Researcher: An arginine projects from a helix of our target, the bacterial CRISPR-associated endoribonuclease Cas2, and meets an aspartate from an antibody Fv.

The target sequence is: MNILVTYDVNTESPTGQRRLRHVATACKNYGQRVQFSVFECRVNEAQYEALRSQLVSIIDPKLIACGL

The starting Fv is: VH: EVQLQQSGPELVKPGASVKISCKASGYTFTLYSMNWVKQSPEKSLEWIGEMLLRNGYTTYNQNFKAKATLTVDQSSSTAYMQLKSLTSEDSAVYYCAREDSLDHIRILSDSIVWGTGTTVTVSS VL: DIQMTQSPASLSASVGATVTITCRTSENVRYFLAWYQQRQGKSPQLLVYAISNLADGVPSRFSGSGSGTQYSLKINSLQSEDVARYYCQHSLSPPYTFGGGTQLEIK

Backbone model:
């Protein structure tokens, strides 16, 4: 399947730039950057789940707050 | 198989409230977002809002901010939309739809799944 | 809000014909343009995402194209099962608005 991954955060901050770099690294295993924060990837179902899992791990420490 | 089963039809009076359910199965509920869409004869399809189920972050169409409230029960894998102060203009079919949207990351793919639809009829 | 102007509002054509439905947007929506098919009494179903990618199981006689503020859904070799209402939607920024729809009928 052909997918587009988009990253929609202010990249002026060091945190935003680091997350974009990590998103880019994950997506380059399966495709190419087509715009600054947009990546086109070609994946099968297993690769889709692997990429999605990587993207989940990049995006948010806020999910840990309620369980502590 | 991924499924979104919505609650049955509602016949309600003006001024009342209704709460529509959307029960998810066949996938990890909290890993996706849930959208809500109104379908009426007059305005066709209208996007109401989206909730990221992982963290509860919600974005509303401003036209629906005073009308709709999106909530979730993670333990039952069920998303809800409450509509309040009902008028005849709220008579419509309402859909939930799962999309692959993460916090600040969106994945455009064929992974969208639509619910079965819930007809709300507001009678005078 | 991004306005989505879909045309025609209704369309009648014979089996085997080629038809085109257009969606004009009030601003460039880049890759964030999708097409849906809704058969009577059913939920909408995705046909095309990111302008030109067919969803799984969609017949190859459907195609999407466009750029800037004009996008099209083309149906080659029209079949009787294609009787439905068709919608474009953008997802560039909230609210994710839909076109007004196009009702397709067979002559």
């Amino acid at each position: 399947m052909n997918i587009l991954v988009t990253y929609d955060v202010n990249t002026e901050s060091p945190t935003g730039q680091r997350r974009l770099r990590h998103v880019a690294t994950a997506c380059k295993n399966y495709g190419q950057r087509v715009q600054f924060s947009v990546f086109e990837c070609r994946v099968n179902e297993a690769q889709y789940e692997a990429l999605r899992s990587q993207l989940v791990s990049i995006i948010d420490p806020k999910l840990i707050a309620c369980g502590l | 198989e991924v499924q979104l089963q919505q609650s049955g039809p509602e016949l309600v009076k003006p001024g009342a409230s209704v709460k529509i359910s959307c029960k998810a199965s066949g996938y990890t509920f909290t890993l996706y977002s849930m959208n809500w869409v109104k379908q009426s004869p007059e305005k066709s399809l209208e996007w109401i809002g989206e909730m990221l189920l992982r963290n509860g972050y919600t974005t509303y169409n401003q036209n629906f901010k005073a009308k709709a409230t999106l909530t979730v029960d993670q333990s039952s894998s069920t998303a809800y939309m409450q509509l309040k102060s009902l008028t005849s203009e709220d008579s419509a079919v309402y859909y939930c739809a799962r999309e692959d949207s993460l916090d600040h990351i969106r994945i455009l793919s064929d992974s969208i799944v639509w619910g079965t639809g819930t007809t709300v009829t507001v009678s005078s | 809000d991004i306005q989505m102007t879909q045309s025609p509002a209704s369309l009648s054509a014979s089996v085997g014909a080629t038809v085109t439905i257009t969606c004009r947007t009030s601003e460039n929506v880049r890759y964030f343009l999708a097409w849906y098919q809704q058969r009577q009494g059913k939920s909408p179903q995705l046909l095309v995402y990111a302008i030109s990618n067919l969803a799984d199981g969609v017949p190859s006689r459907f195609s999407g194209s466009g750029s800037g503020t004009q996008y099209s859904l083309k149906i080659n070799s029209l079949q009787s099962e294609d009787v439905a209402r068709y919608y474009c939607q953008h997802s560039l920024s909230p609210p994710y608005t839909f076109g007004g729809g196009t009702q397709l009928e067979i002559k």

Numbering is sequential along each chain. Antibody residues carry HC or LC, for heavy or light chain; unlabelled residues are the target's. How does the Fv sit?

Modeller: That arginine is Arg52, and its partner is HC Asp100 in CDR-H3. This loop pairs backbone to backbone with Leu4, Thr6 and Asp8, and lays side chains against Tyr48, Leu55 and Ile59. LC meets Asn2, Leu4, Val34 and Gln35. Every structure and binding outcome here comes from computation, not measurement.

Researcher: The first trial combines HC Arg54His in CDR-H2, HC Leu108Ile in CDR-H3 and LC Arg30Ser in CDR-L1. The old residues contact Leu63, Leu4 and Gln35, respectively. Does the binder become less sticky?

Modeller: No, it is predicted to become stickier, and this variant becomes the incumbent, the design that subsequent replacements build on. All three positions keep their partners, while HC Asp103 gains a salt bridge to Arg19 and HC Ile105 reaches Val23. Isoleucine's branched side chain may suit the strand-like pairing with Leu4, but no replacement can take individual credit.

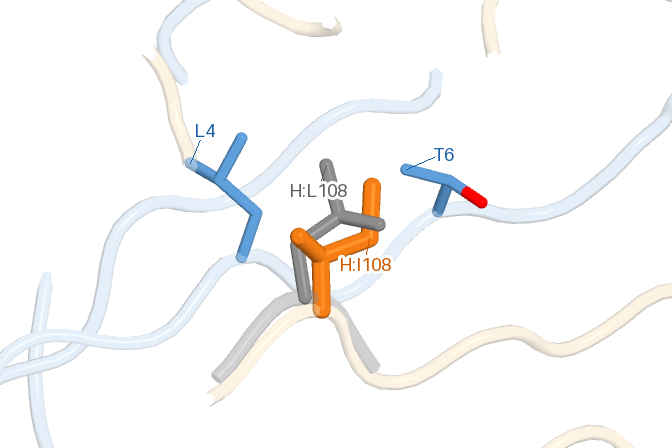
HC Leu108Ile beside Leu4 and Thr6, with the old side chain gray, the new one orange and target residues blue. Here and below, any dashes link polar atoms that lie close in one sampled model; the text follows the consensus of the predictions, so the two can differ.

Researcher: HC Thr28, in CDR-H1, has no consistent target contact. Any binding penalty from HC Thr28Ala?

Modeller: None predicted, and no bonus either. Alanine also makes no lasting contact, so the lost hydroxyl probably matters little. The incumbent stays.

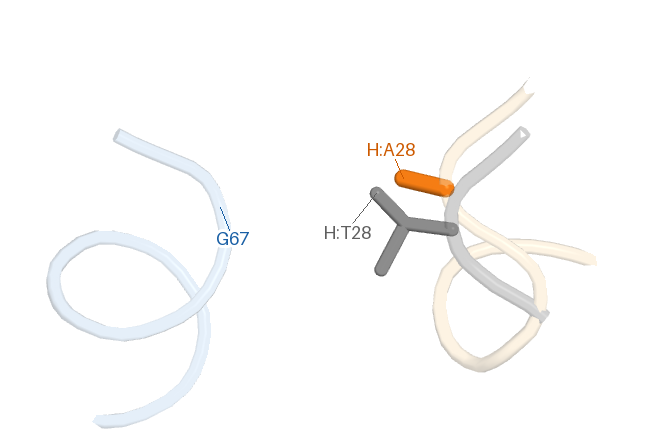
HC Thr28Ala, shown with target Gly67.

Researcher: In the incumbent, HC Leu102 of CDR-H3 rests against Val56. Is the HC Leu102Tyr variant a weaker or stronger partner?

Modeller: Stronger, the prediction suggests, so it becomes the incumbent. Tyrosine lies against Val56, Ile59 and Asp60 and hydrogen-bonds to Asp60. HC Ser109 also gains a hydrogen bond to Tyr48, though contacts with Leu63 and Val23 lapse. A ring with a polar tip seems well matched to a greasy patch bordered by an acid.

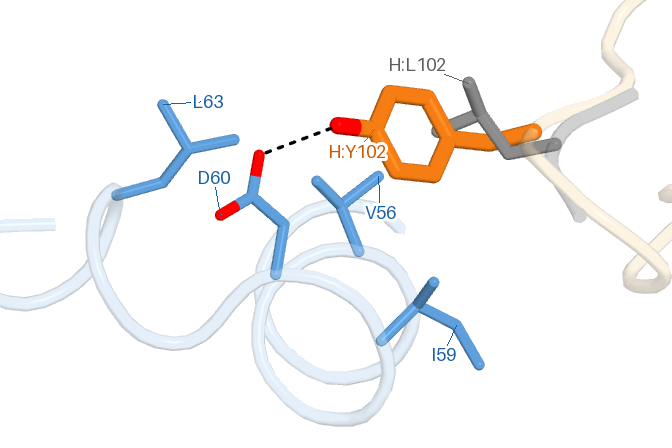
HC Leu102Tyr with Val56, Ile59, Asp60 and Leu63.

Researcher: LC Tyr31, in CDR-L1, sits against Leu4, Val34 and Gln35. Does binding rise after LC Tyr31Trp?

Modeller: No, predicted binding stays flat, and the tyrosine is kept. Tryptophan covers Leu4 and Val34, but both it and LC Ser30 are out of contact with Gln35. Either aromatic ring apparently serves this hydrophobic surface.

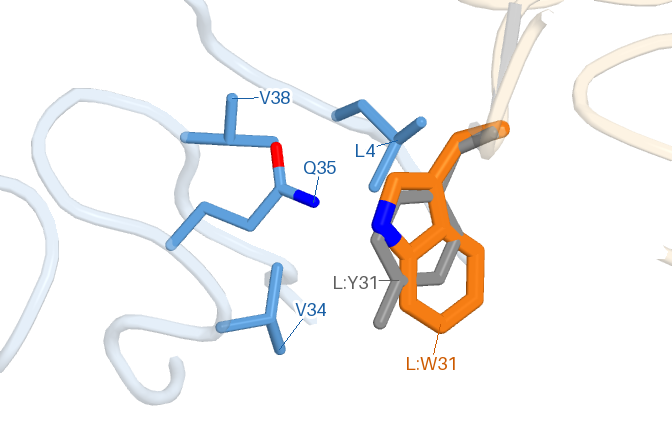
LC Tyr31Trp with Leu4, Val34, Gln35 and Val38.

Researcher: HC Leu31 makes a backbone hydrogen bond to Arg52, HC Tyr102 spans Val56 to Asp60, and HC Ser109 meets Ile3 and Tyr48. True or false: HC Leu31Trp, Tyr102Glu and Ser109Ala together weaken binding.

Modeller: True, predicted binding is much weaker, and no reliable docking arrangement emerges. Glutamate would put negative charge near Asp60, and alanine cannot make serine's side-chain hydrogen bond. Those are possible causes, but the trial cannot separate them from the added tryptophan.

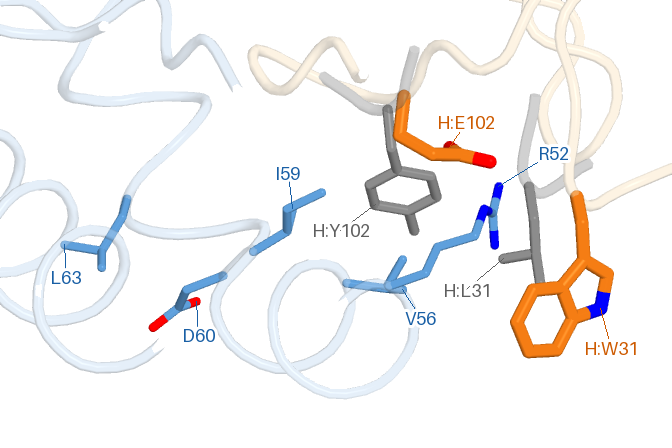
HC Tyr102Glu and Leu31Trp with Arg52, Val56, Ile59, Asp60 and Leu63.

Researcher: With HC Tyr102Ala alone, removing the ring that contacts Val56, Ile59 and Asp60, does the binder become less sticky?

Modeller: Yes, far less sticky in the model. Alanine only grazes Ile59, and the hydrogen bonds to Asp60 and from HC Ser109 to Tyr48 disappear. This single replacement supports the idea that the patch needs a large side chain.

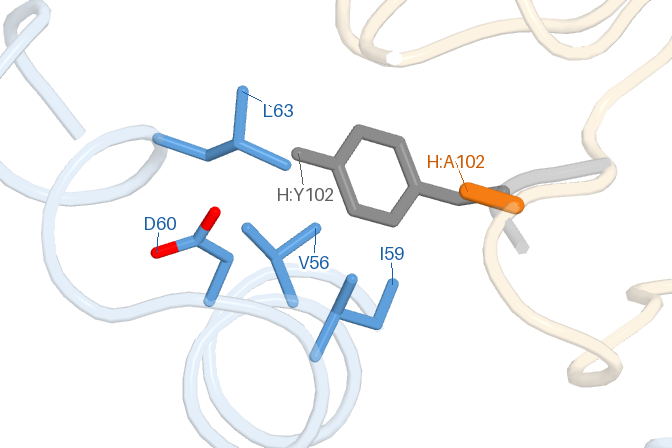
HC Tyr102Ala with Val56, Ile59, Asp60 and Leu63.

Researcher: Beside that same tyrosine, HC Asp103 touches Ile59, while HC Arg106 hydrogen-bonds to Thr6, including backbone to backbone. Any penalty from HC Tyr102Arg, Asp103Tyr and Arg106Asn together?

Modeller: Yes, a large predicted penalty. The complex is too uncertain to read contacts from. Arginine might pair with Asp60 in principle, but it may cover the hydrophobic patch poorly, and either other replacement could unsettle the loop.

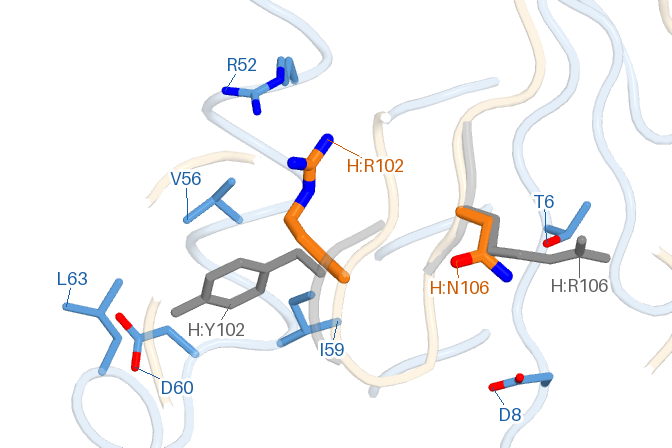
HC Tyr102Arg and Arg106Asn with Thr6, Asp8, Arg52, Val56, Ile59, Asp60 and Leu63.

Researcher: HC Tyr32, in CDR-H1, leans on Arg52. HC Asp100 forms a salt bridge with Arg52 and hydrogen-bonds to Tyr48, and HC Arg106 holds Thr6. Is the variant with HC Tyr32Trp, Asp100Gln and Arg106Ser a weaker or stronger partner?

Modeller: Much weaker, by prediction, with no trustworthy placement on the target. Disturbing Arg52's neighbours and the strand-pairing segment together may be too much, though the responsible replacement is unknown.

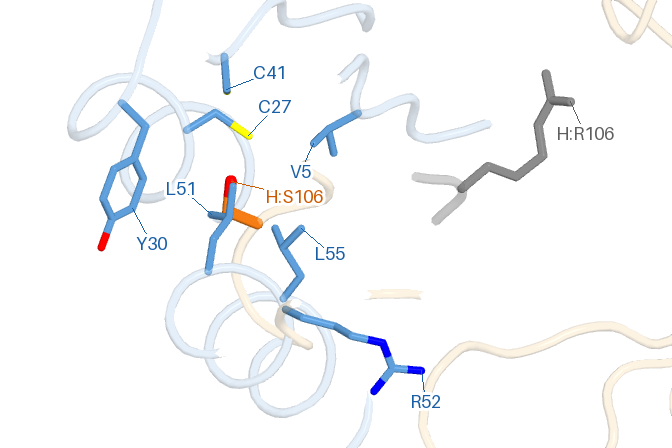
HC Arg106Ser, overlaid on the incumbent's pose, with target residues including Val5, Leu51, Arg52 and Leu55.

Researcher: Does binding rise after HC Tyr32Arg alone, which replaces the ring lying against Arg52?

Modeller: No, it is predicted to fall. The new arginine still touches Arg52, but brings positive charge close to positive charge. Repulsion is the likely cost, and HC Ser109 also loses its hydrogen bond to Tyr48.

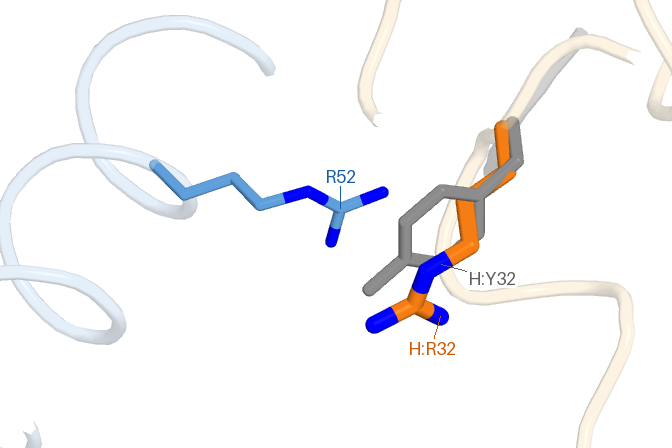
HC Tyr32Arg beside Arg52.

Researcher: True or false: HC Asp100Phe, replacing the acid that bonds to Arg52 and Tyr48, makes a weaker binder.

Modeller: False; predicted binding barely shifts, and the incumbent stays. Phenylalanine lies against Arg52 and Val56, while HC Tyr32 switches from packing against Arg52 to hydrogen-bonding with it. Aromatic faces can interact favorably with arginine, which may compensate for the missing salt bridge.

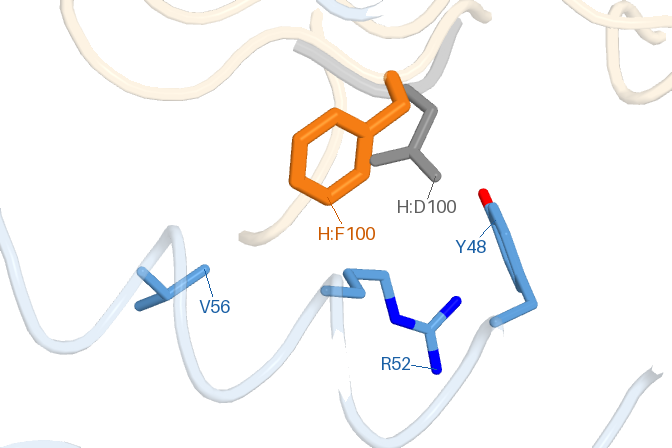
HC Asp100Phe with Tyr48, Arg52 and Val56.

Researcher: HC Tyr102 holds the patch by Asp60, HC Asp103 touches Ile59, and LC Tyr31 covers Leu4, Val34 and Gln35. With HC Tyr102Leu, HC Asp103Tyr and LC Tyr31Leu, is the binder less sticky?

Modeller: Yes, the modelled loss is large. HC Leu102 contacts Leu55, Val56 and Ile59 but not Asp60, HC Tyr103 meets Ile64, and LC Leu31 retains only Leu4. Undoing the earlier tyrosine gain probably contributes, and reduced LC coverage may add to it.

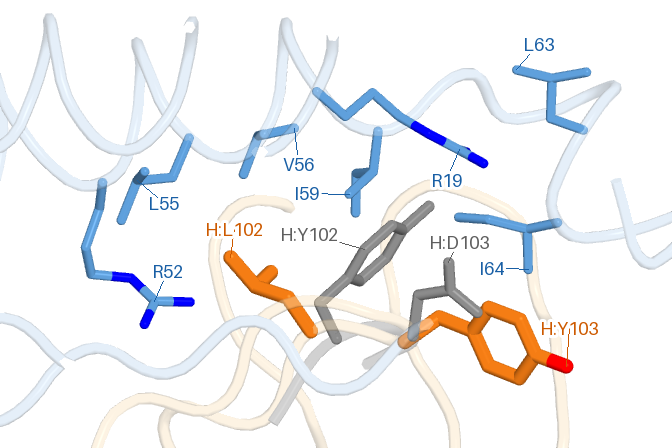
HC Tyr102Leu and Asp103Tyr with Arg19, Arg52, Leu55, Val56, Ile59, Leu63 and Ile64.

Researcher: HC Asp100 engages Tyr48 and Arg52, HC Tyr102 reaches Asp60, and HC Ile108 pairs with Leu4. Any penalty from combining HC Asp100Ser, Tyr102Leu and Ile108Leu?

Modeller: Yes, a heavy one is predicted, and the antibody shifts on the target. HC Leu108 keeps the Leu4 pairing, but HC Ser100 only brushes Tyr48 and Arg52, and HC Leu102 sits against Arg52 and Val56. Weakening neighbouring holds on the helix may let the binder slide.

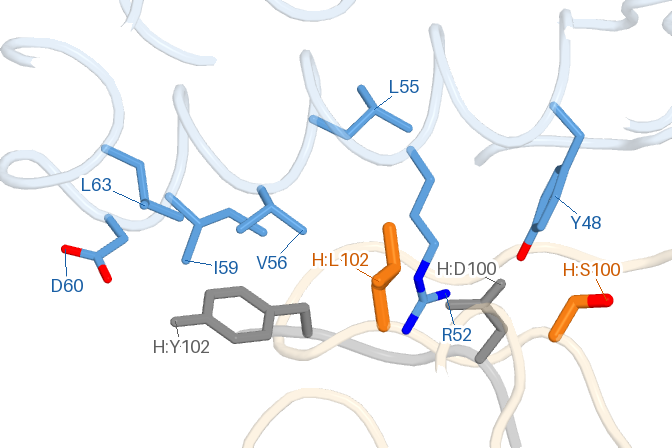
HC Tyr102Leu and Asp100Ser with Tyr48, Arg52, Leu55, Val56, Ile59, Asp60 and Leu63.

Researcher: HC His104 rests on Tyr7 and Asp8 and pairs with Asp8's backbone. If HC His104Gly accompanies HC Asp100Ser and Tyr102Leu at those same helix contacts, is the variant a weaker or stronger partner?

Modeller: Far weaker, the model suggests, and it settles on no dependable arrangement. Glycine can still make backbone hydrogen bonds, but removes side-chain packing and may loosen the loop. Its share is unclear, since the other replacements also occur in the preceding poor variant.

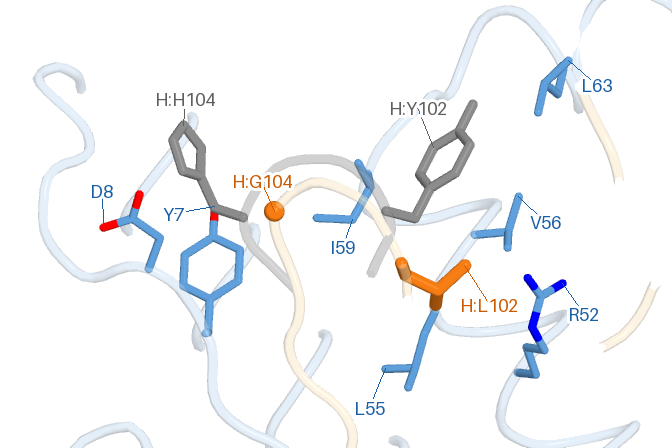
HC Tyr102Leu and His104Gly with Tyr7, Asp8, Arg52, Leu55, Val56, Ile59 and Leu63.

Researcher: HC Ser109 touches Ile3 and hydrogen-bonds to Tyr48. Does binding rise after HC Ser109Met?

Modeller: No, the computed binding falls. Methionine lies against Met1, Ile3 and Tyr48 but gives up the hydrogen bond. Extra hydrophobic contact apparently does not repay losing a small polar side chain here.

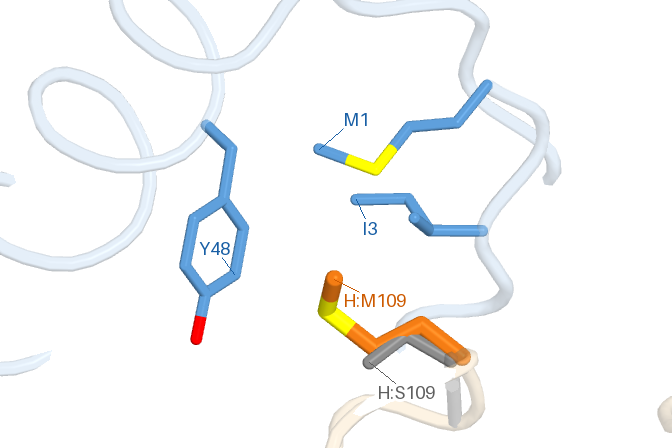
HC Ser109Met with Met1, Ile3 and Tyr48.

Researcher: True or false: HC Asp100Val, exchanging the partner of Arg52 and Tyr48 for a branched hydrocarbon, weakens binding.

Modeller: True, it is predicted to become much weaker. The antibody repositions, with valine against Met1 and Tyr48 and CDR-H1 meeting Glu45. HC Tyr32 leaves Arg52, and HC Tyr102 loses Ile59 and its Asp60 hydrogen bond. Valine offers Arg52 neither aspartate's charge nor phenylalanine's ring, which may explain the difference.

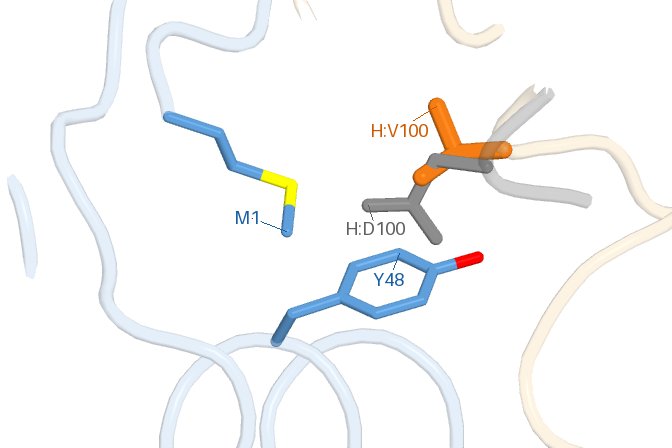
HC Asp100Val with Met1 and Tyr48, the old binder overlaid on the new pose.

Researcher: With HC Tyr32Lys in place of the ring against Arg52, does the binder become less sticky?

Modeller: Yes, predicted stickiness drops sharply. Lysine puts positive charge near Arg52 without packing against it. It fares worse than arginine, perhaps because both suffer repulsion but only arginine keeps that contact.

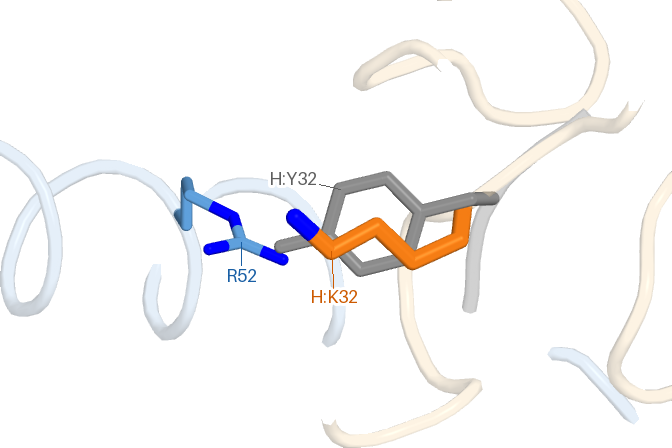
HC Tyr32Lys beside Arg52.

Researcher: Which design comes out best overall?

Modeller: The incumbent carrying HC Arg54His, Leu102Tyr and Leu108Ile with LC Arg30Ser. Its modelled interface is confident, and its predicted binding is far better than the starting design's.

Its sequence is: VH: EVQLQQSGPELVKPGASVKISCKASGYTFTLYSMNWVKQSPEKSLEWIGEMLLHNGYTTYNQNFKAKATLTVDQSSSTAYMQLKSLTSEDSAVYYCAREDSYDHIRIISDSIVWGTGTTVTVSS VL: DIQMTQSPASLSASVGATVTITCRTSENVSYFLAWYQQRQGKSPQLLVYAISNLADGVPSRFSGSGSGTQYSLKINSLQSEDVARYYCQHSLSPPYTFGGGTQLEIK

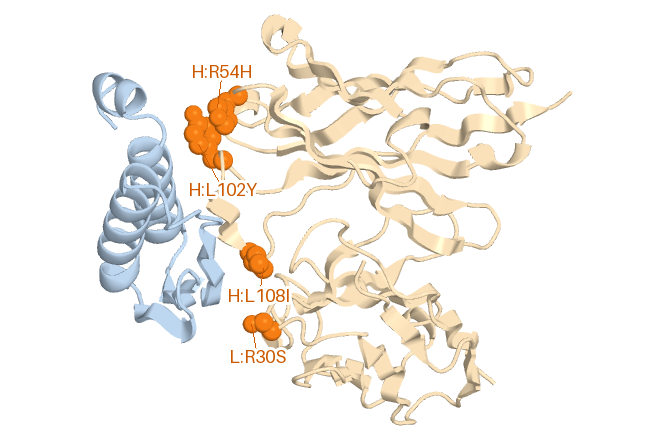
The whole final complex, with the target pale blue, the binder pale orange and side chains that differ from the start as orange spheres.

Researcher: What does this target want from a binder?

Modeller: The predictions favor a CDR-H3 that pairs through HC His104, Arg106 and Ile108 with the backbone of Asp8, Thr6 and Leu4, while HC Ile105 and Ile107 cover hydrophobic residues around Leu55. That framework persists in the best design, although its side chains are not tested singly.

The clearest preference is tyrosine at HC 102, covering Val56 and Ile59 and hydrogen-bonding to Asp60. Around Arg52, the predictions favor tyrosine at HC 32 and aspartate at HC 100, where phenylalanine does about as well. Small, polar serine suits HC 109 beside Tyr48, and either tyrosine or tryptophan suits LC 31 over Leu4 and Val34.

They disfavor positive charge at HC 32, valine at HC 100, shrinking HC 102 and trading HC Ser109 for methionine.